Nanobody designs against a Paracoccus onubensis CdiI protein

A tyrosine on a helix, with acidic neighbours, marked the site on the target, the CdiI immunity protein domain-containing protein from Paracoccus onubensis. The binder was a nanobody, numbered sequentially along its chain rather than by an antibody scheme. All structures and effects on binding were computed, and none was measured.

Target sequence: MEGVLILSTDTKTVLSFWDANAYYPEDAFDYVRCLRESEVIILQKEIQALMQADDMTRIISRLTGFQFKSAENTRSFLKALKGHLFSAQPVPEIAEYL

Starting nanobody: EVQLQASGGGLVQAGGSLRLSCAASGSIDKILSMAWYRQSPGKERELVAKSSSSGNTYADSVKGRFTISNDAAKNTVDLQMNSLKPEDTAVYYCNAVYVRWDSSGLIPQYVWGQGTQVTVSS

The predicted pose of the binder on its target:
Amino acid sequence: MEGVLILSTDTKTVLSFWDANAYYPEDAFDYVRCLRESEVIILQKEIQALMQADDMTRIISRLTGFQFKSAENTRSFLKALKGHLFSAQPVPEIAEYL
Amino acid sequence: EVQLQASGGGLVQAGGSLRLSCAASGSIDKILSMAWYRQSPGKERELVAKSSSSGNTYADSVKGRFTISNDAAKNTVDLQMNSLKPEDTAVYYCNAVYVRWDSSGLIPQYVWGQGTQVTVSS
């Protein structure tokens, strides 16, 4: 295995806004706006790496507490999340992607 | 630690008005949002209105009747409730999402105030 994806605290924190037990997805954008530019660059790279990771579904299911049925559904959620944070797209509702 | 103090509930006739207020106190670096939720007996807590730097949002059932406003200097959020209906009867809770710097970075925190009863009689 070439390596294990290791996520920064900031990336885990962003995903935690979609946590099943503390669901605050509308606040994630404002959190990201509080980060330094270098931290935002790392966040973007890590979300993109997650979308390519073999174990993406396990990682995202663990971090959010929701059970995704497939890698395709998980990738669609991550794409929508990235669009929301960086391309002014609507906040994704995680239930639409499970 | 951050604490929320809610006030302004009570009994009012249908068609009347009430104003709820919620003040945050404690060690806060930045508030991301403040919100009002409500809960009727036997139902789940629901979002009523939320105010953040990204704007204000409202539940469909209260649009046009309720107005959320914040005062960042006082760390307060108010909910002006007009044209009240019996269906608005609930315990109202304020909620804040804020951030703190600590040794591991910028950490979000979530806090709830105590509920305040709003009762709308027909």

That tyrosine was the target's Y31, and the binder's L32 (CDR1), V99 and L106 (CDR3) lay against it. Binder S33 (CDR1), K50, S53 and S54 (CDR2) made polar contacts with target D27 and D30, while other CDR3 residues covered target T13, F17 and Y24. Each design added replacements to the running best, initially this nanobody, and was compared with it.

S33R+W101R was evaluated for its effect on binding, and the prediction was favorable. In CDR1, serine's hydrogen bond to target D27 became an arginine salt bridge, with packing as well. In CDR3, W101 had made no lasting contact, whereas R101 paired with target E39 and lay against target R36 despite their like charges. Binder K50 also switched from target D27 to D30. Both arginines found acidic partners, a likely reason for the gain, though their shares could not be separated. Both were carried forward.

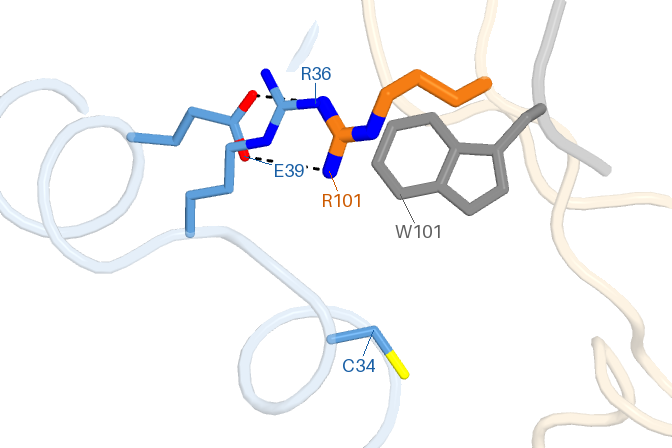
W101R near target C34, R36 and E39, with the old side chain gray, the new one orange and target residues blue. Throughout, dashed lines are the polar contacts of just the one model drawn; the text counts only contacts that most of the models share.

In the S54I+R101S variant, the binder's predicted hold was much weaker, and no reliable complex emerged. S54 in CDR2 had hydrogen-bonded to target D30 and touched target F29. Isoleucine lacks the hydroxyl for that bond, and serine at 101 could not replace the salt bridge to target E39. Either loss may have mattered.

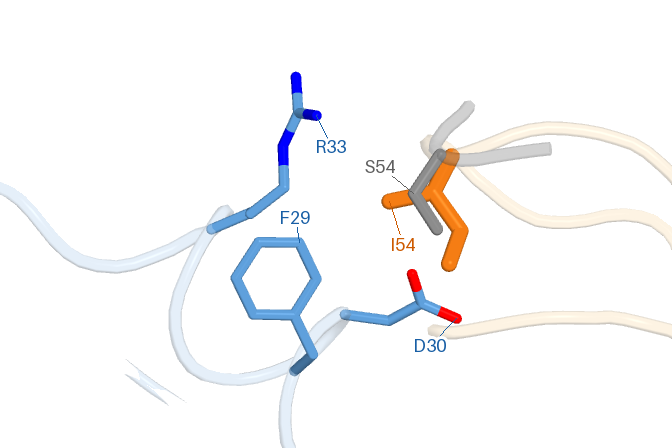
S54I near the target's F29, D30 and R33.

The computed outcome of S104T+Y110K, both in CDR3, was a gain in binding. S104 had packed against target T9 with a backbone hydrogen bond, while threonine only grazed it. K110 kept the tyrosine's contact with target Y24 but not its hydrogen bond to D27. Elsewhere, binder V97 and V99 regained target Y24 and Y31, and K50 lost its bonds to the target. The local contacts did not explain the gain, although added positive charge may have suited the acidic surface. This became the running best.

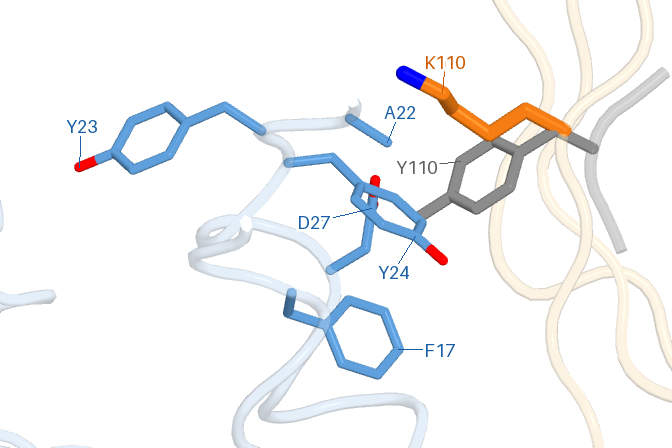
Y110K near target F17, Y23, Y24 and D27.

R101L+I107Q: a far worse binder by prediction, with no dependable placement on the target. Both lay in CDR3, where I107 had made no lasting contact. Leucine could not pair with target E39 as arginine had, making position 101 the likelier cause.

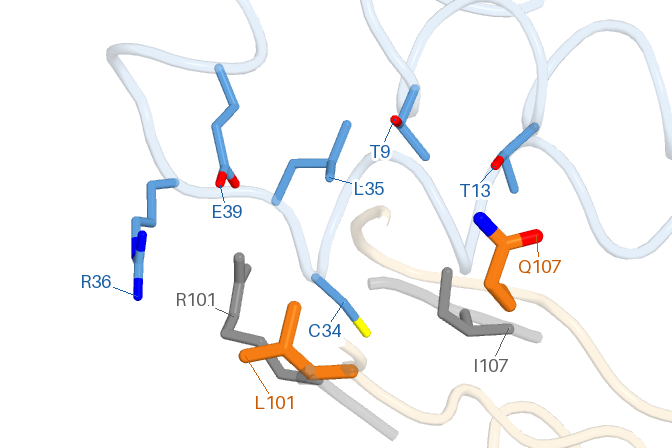
R101L+I107Q overlaid on the earlier pose, with target T9, T13, R36 and E39.

For L32S+V99I, the predicted effect on binding was strongly unfavorable, and the complex could not be modelled with confidence. Binder L32 had rested against target D30 and Y31, and V99 against Y31. Serine would remove much of that nonpolar cover, while the larger isoleucine might crowd the ring.

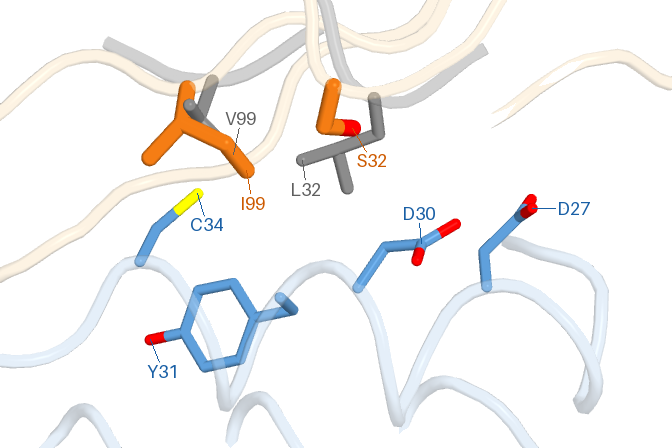
L32S+V99I near target D27, D30, Y31 and C34.

With G105V+L106N, the modelled hold was much weaker, and the binder's position was uncertain. In CDR3, G105 had only brushed target D10, but L106 had lain against target Y31, C34 and L35, with a backbone hydrogen bond to Y31. Polar asparagine probably suited that hydrophobic patch poorly, and valine may have restricted a bend that glycine allowed.

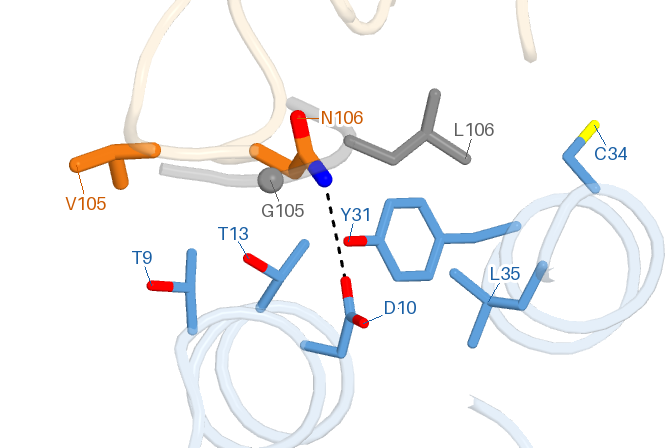
G105V+L106N near target D10, Y31, C34 and L35.

The predicted outcome of S54N+R101G was a large loss of binding, without a trustworthy complex. Asparagine could in principle have kept the serine's hydrogen bond to target D30, but glycine left nothing to reach target E39. Removal of R101 was again a suspect, although position 54 could not be cleared.

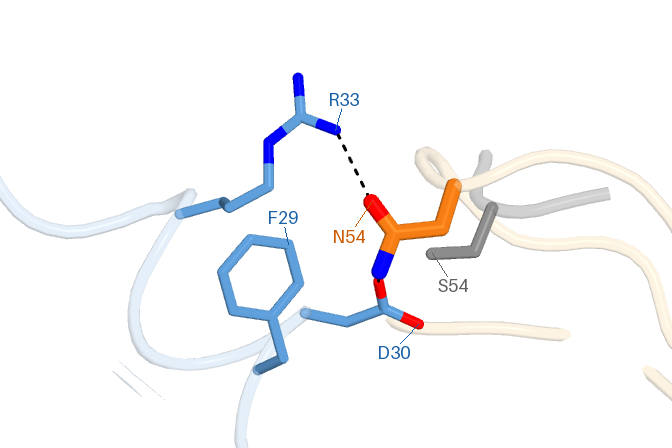
S54N near the target's F29, D30 and R33.

S52R+Y98L: a better binder, as computed. In CDR2, S52 had hydrogen-bonded to target D30, and the longer, charged arginine formed salt bridges to both D27 and D30. Binder S53 and S54 gave up their own hydrogen bonds to D30. Position 98 in CDR3 had no lasting target contact before or after, so the arginine was the more plausible source of the gain. Both replacements entered the running best.

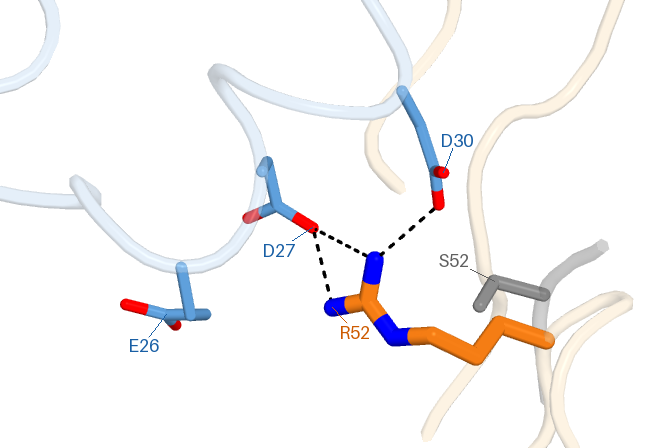
S52R near target E26, D27 and D30.

For V97Y+T104S, the predicted effect was strongly unfavorable. V97 in CDR3 had sat against target Y24 and D27. Tyrosine kept D27 but traded Y24 for F17, and binder P108 came away from target Y31. Position 104 lost only a faint touch on target T9, and earlier designs had accommodated serine there. The bulky ring at 97 probably disturbed the fit.

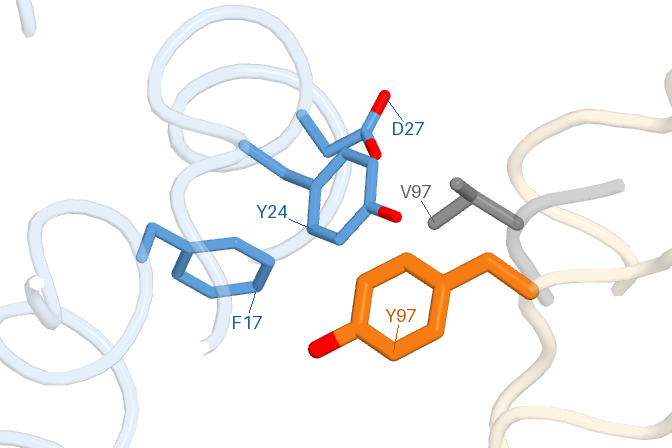
V97Y near target F17, Y24 and D27.

In the R33L+R101H variant, the expected hold was far weaker, and no credible complex was obtained. Binder R33 had formed salt bridges to target E26 and D27, which leucine cannot make. Histidine, shorter than arginine and mostly uncharged, was probably a poor partner for target E39.

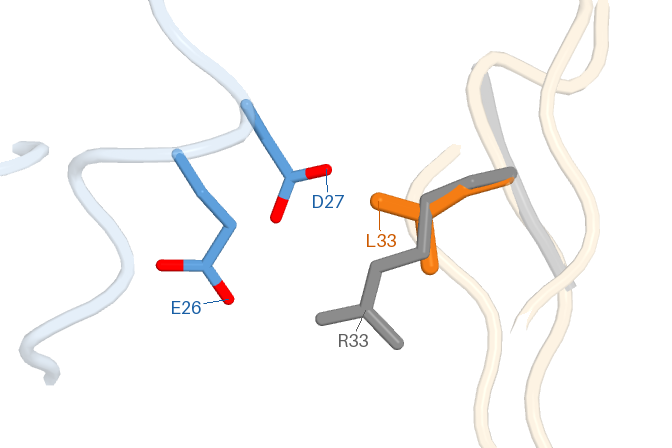
R33L overlaid on the earlier pose, with target E26 and D27.

The outcome of T104D+P108A was no real change in predicted binding. Aspartate grazed target T9 just as threonine had. In CDR3, alanine kept the proline's contacts with target F17 and Y31 but lost T13, while the backbone of binder L106 gained a hydrogen bond to target D10. A small side chain seemed sufficient at 108. The running best stayed as it was.

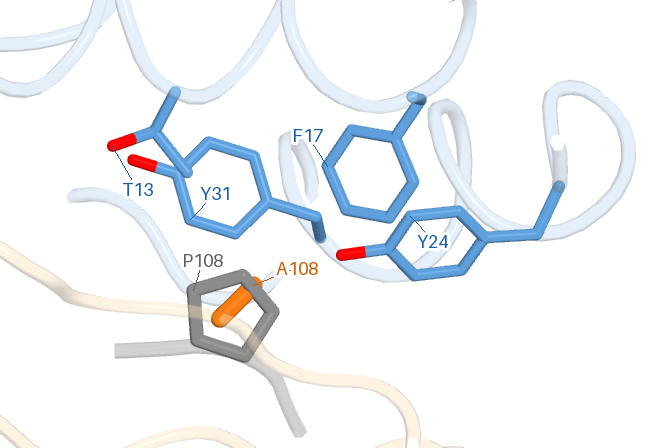
P108A near target T13, F17, Y24 and Y31.

R33N+P108M: a much worse binder in the model. Asparagine made a hydrogen bond to target D27 in place of the salt bridges to E26 and D27, and binder K50 paired with D27. Methionine touched the same target residues as proline, but binder V97 lost target Y24 and D27, and L106 lost its backbone bond to target Y31. The missing charge, displacement of CDR3 by the longer methionine, or both could have been responsible.

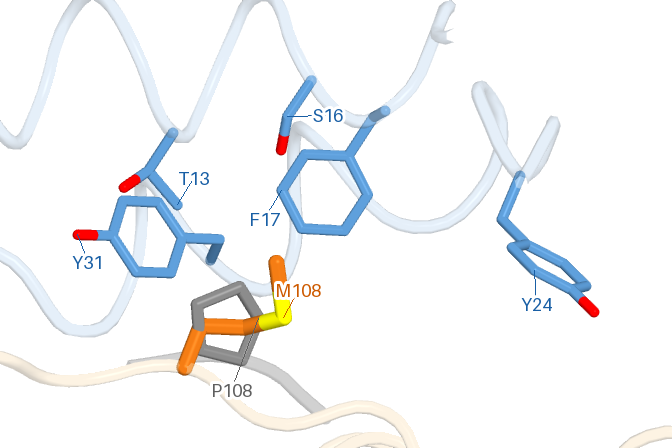
P108M near target T13, F17, Y24 and Y31.

For I107V+Q109E, the predicted effect was neutral. Neither isoleucine nor valine at 107 engaged the target, and glutamate at 109 lost only a marginal touch on target Y24. These CDR3 side chains appeared to contribute little, and the replacements were not kept.

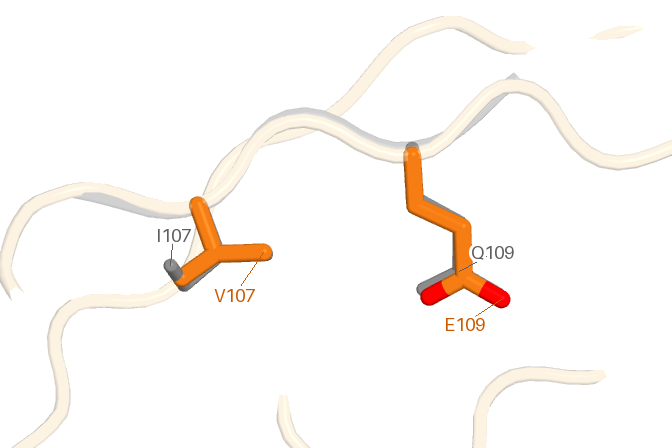
I107V+Q109E, with no target residue close enough to be drawn.

In the Y58V+P108A variant, the computed hold was essentially unchanged. Position 58 in CDR2 had no lasting contact in either form. A108 again kept target F17 and Y31 while losing T13, and hydrogen bonds appeared from binder T104 to target T9 and from the L106 backbone to target D10. These may have offset the lost packing. Neither replacement was kept.

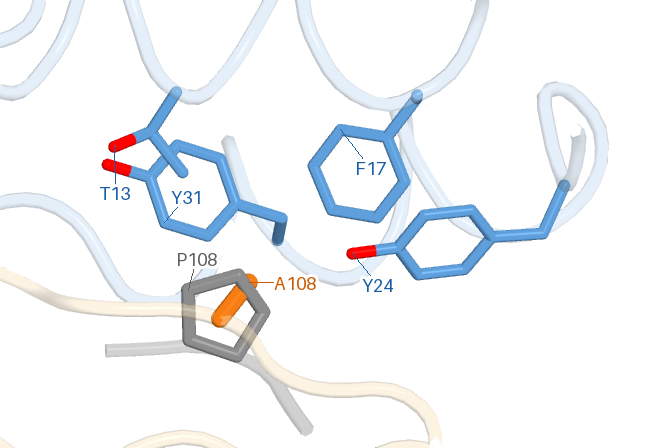
P108A near target T13, F17, Y24 and Y31.

The outcome of T57S+S103G was no appreciable change in predicted binding. Neither position, in CDR2 and CDR3 respectively, engaged the target before or after, so trimming them probably cost nothing at the interface. The running best stood.

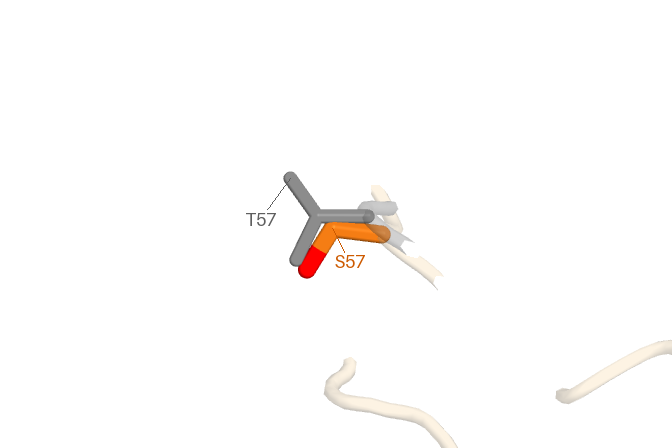
T57S, with no target residue close enough to be drawn.

V99W+Q109T: a far worse binder by prediction, with no convincing bound arrangement. Binder V99 had sat against target Y31, where tryptophan would need much more room. Q109 had hardly touched target Y24 and had tolerated glutamate, so crowding at 99 was the likelier explanation.

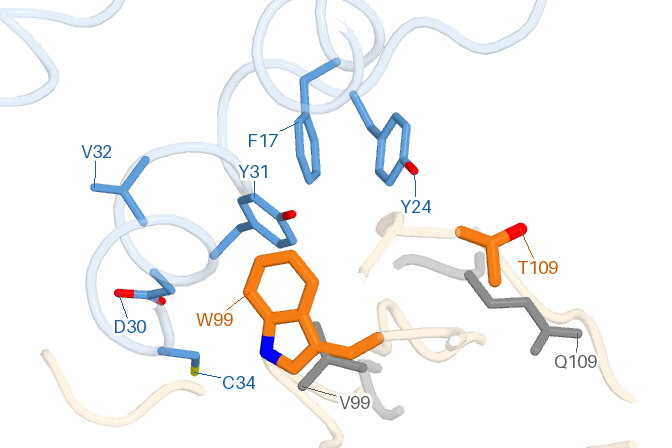
V99W+Q109T overlaid on the earlier pose, with target F17, Y24, Y31 and C34.

For K50S+T104D, the computed effect on binding was neutral. By then binder K50 only brushed target E26, and serine made no lasting contact. D104 again grazed target T9. With binder R33 and R52 serving the acidic patch, the lysine seemed dispensable. These replacements were not kept.

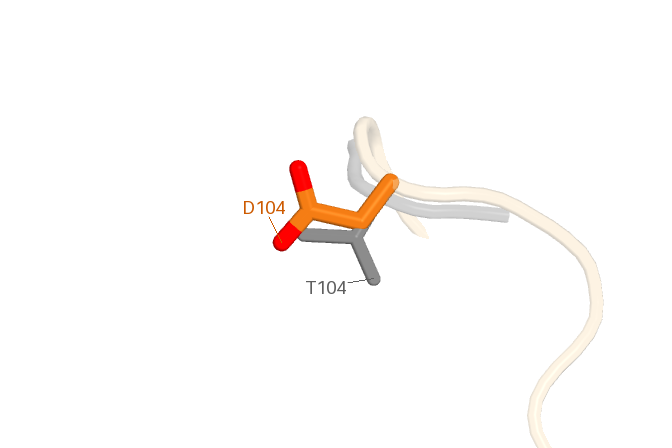
T104D, with no target residue close enough to be drawn.

The best design overall carried S33R+S52R+Y98L+W101R+S104T+Y110K. It was predicted to bind far better than the starting nanobody, with a confidently modelled interface.

Final nanobody: EVQLQASGGGLVQAGGSLRLSCAASGSIDKILRMAWYRQSPGKERELVAKSRSSGNTYADSVKGRFTISNDAAKNTVDLQMNSLKPEDTAVYYCNAVLVRRDSTGLIPQKVWGQGTQVTVSS

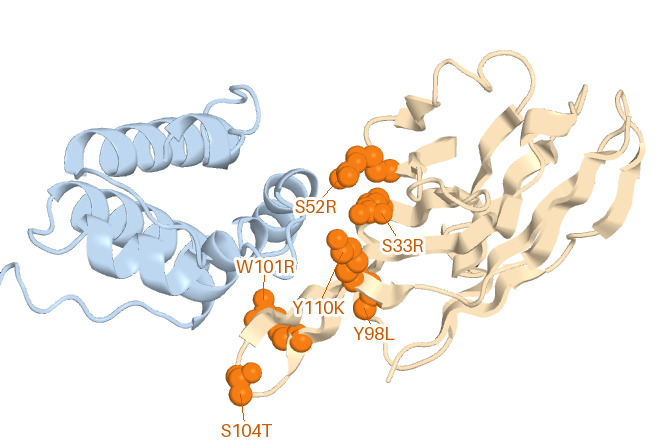
The final complex, with the target pale blue, the binder pale orange and side chains that differ from the start as orange spheres.

The predictions favored long, positively charged side chains facing the target's acids: binder R33 at E26 and D27, R52 at D27 and D30, and R101 at E39, even with target R36 nearby. They also favored modest nonpolar side chains around the target's aromatic residues: binder L32, V99 and L106 on Y31, with L106 extending to C34 and L35, V97 on Y24, and proline or alanine at 108 against F17 and Y31. Binder K110 added contact with Y24, while binder positions 50, 57, 58, 103, 104, 107 and 109 each tolerated at least one replacement.

Because replacements came in pairs, the roles of individual positions remained inferences. With that limit, the predictions argued against removing the arginines at binder 33 and 101, placing polar residues at 32 or 106, and enlarging the side chains at 97, 99 or 108.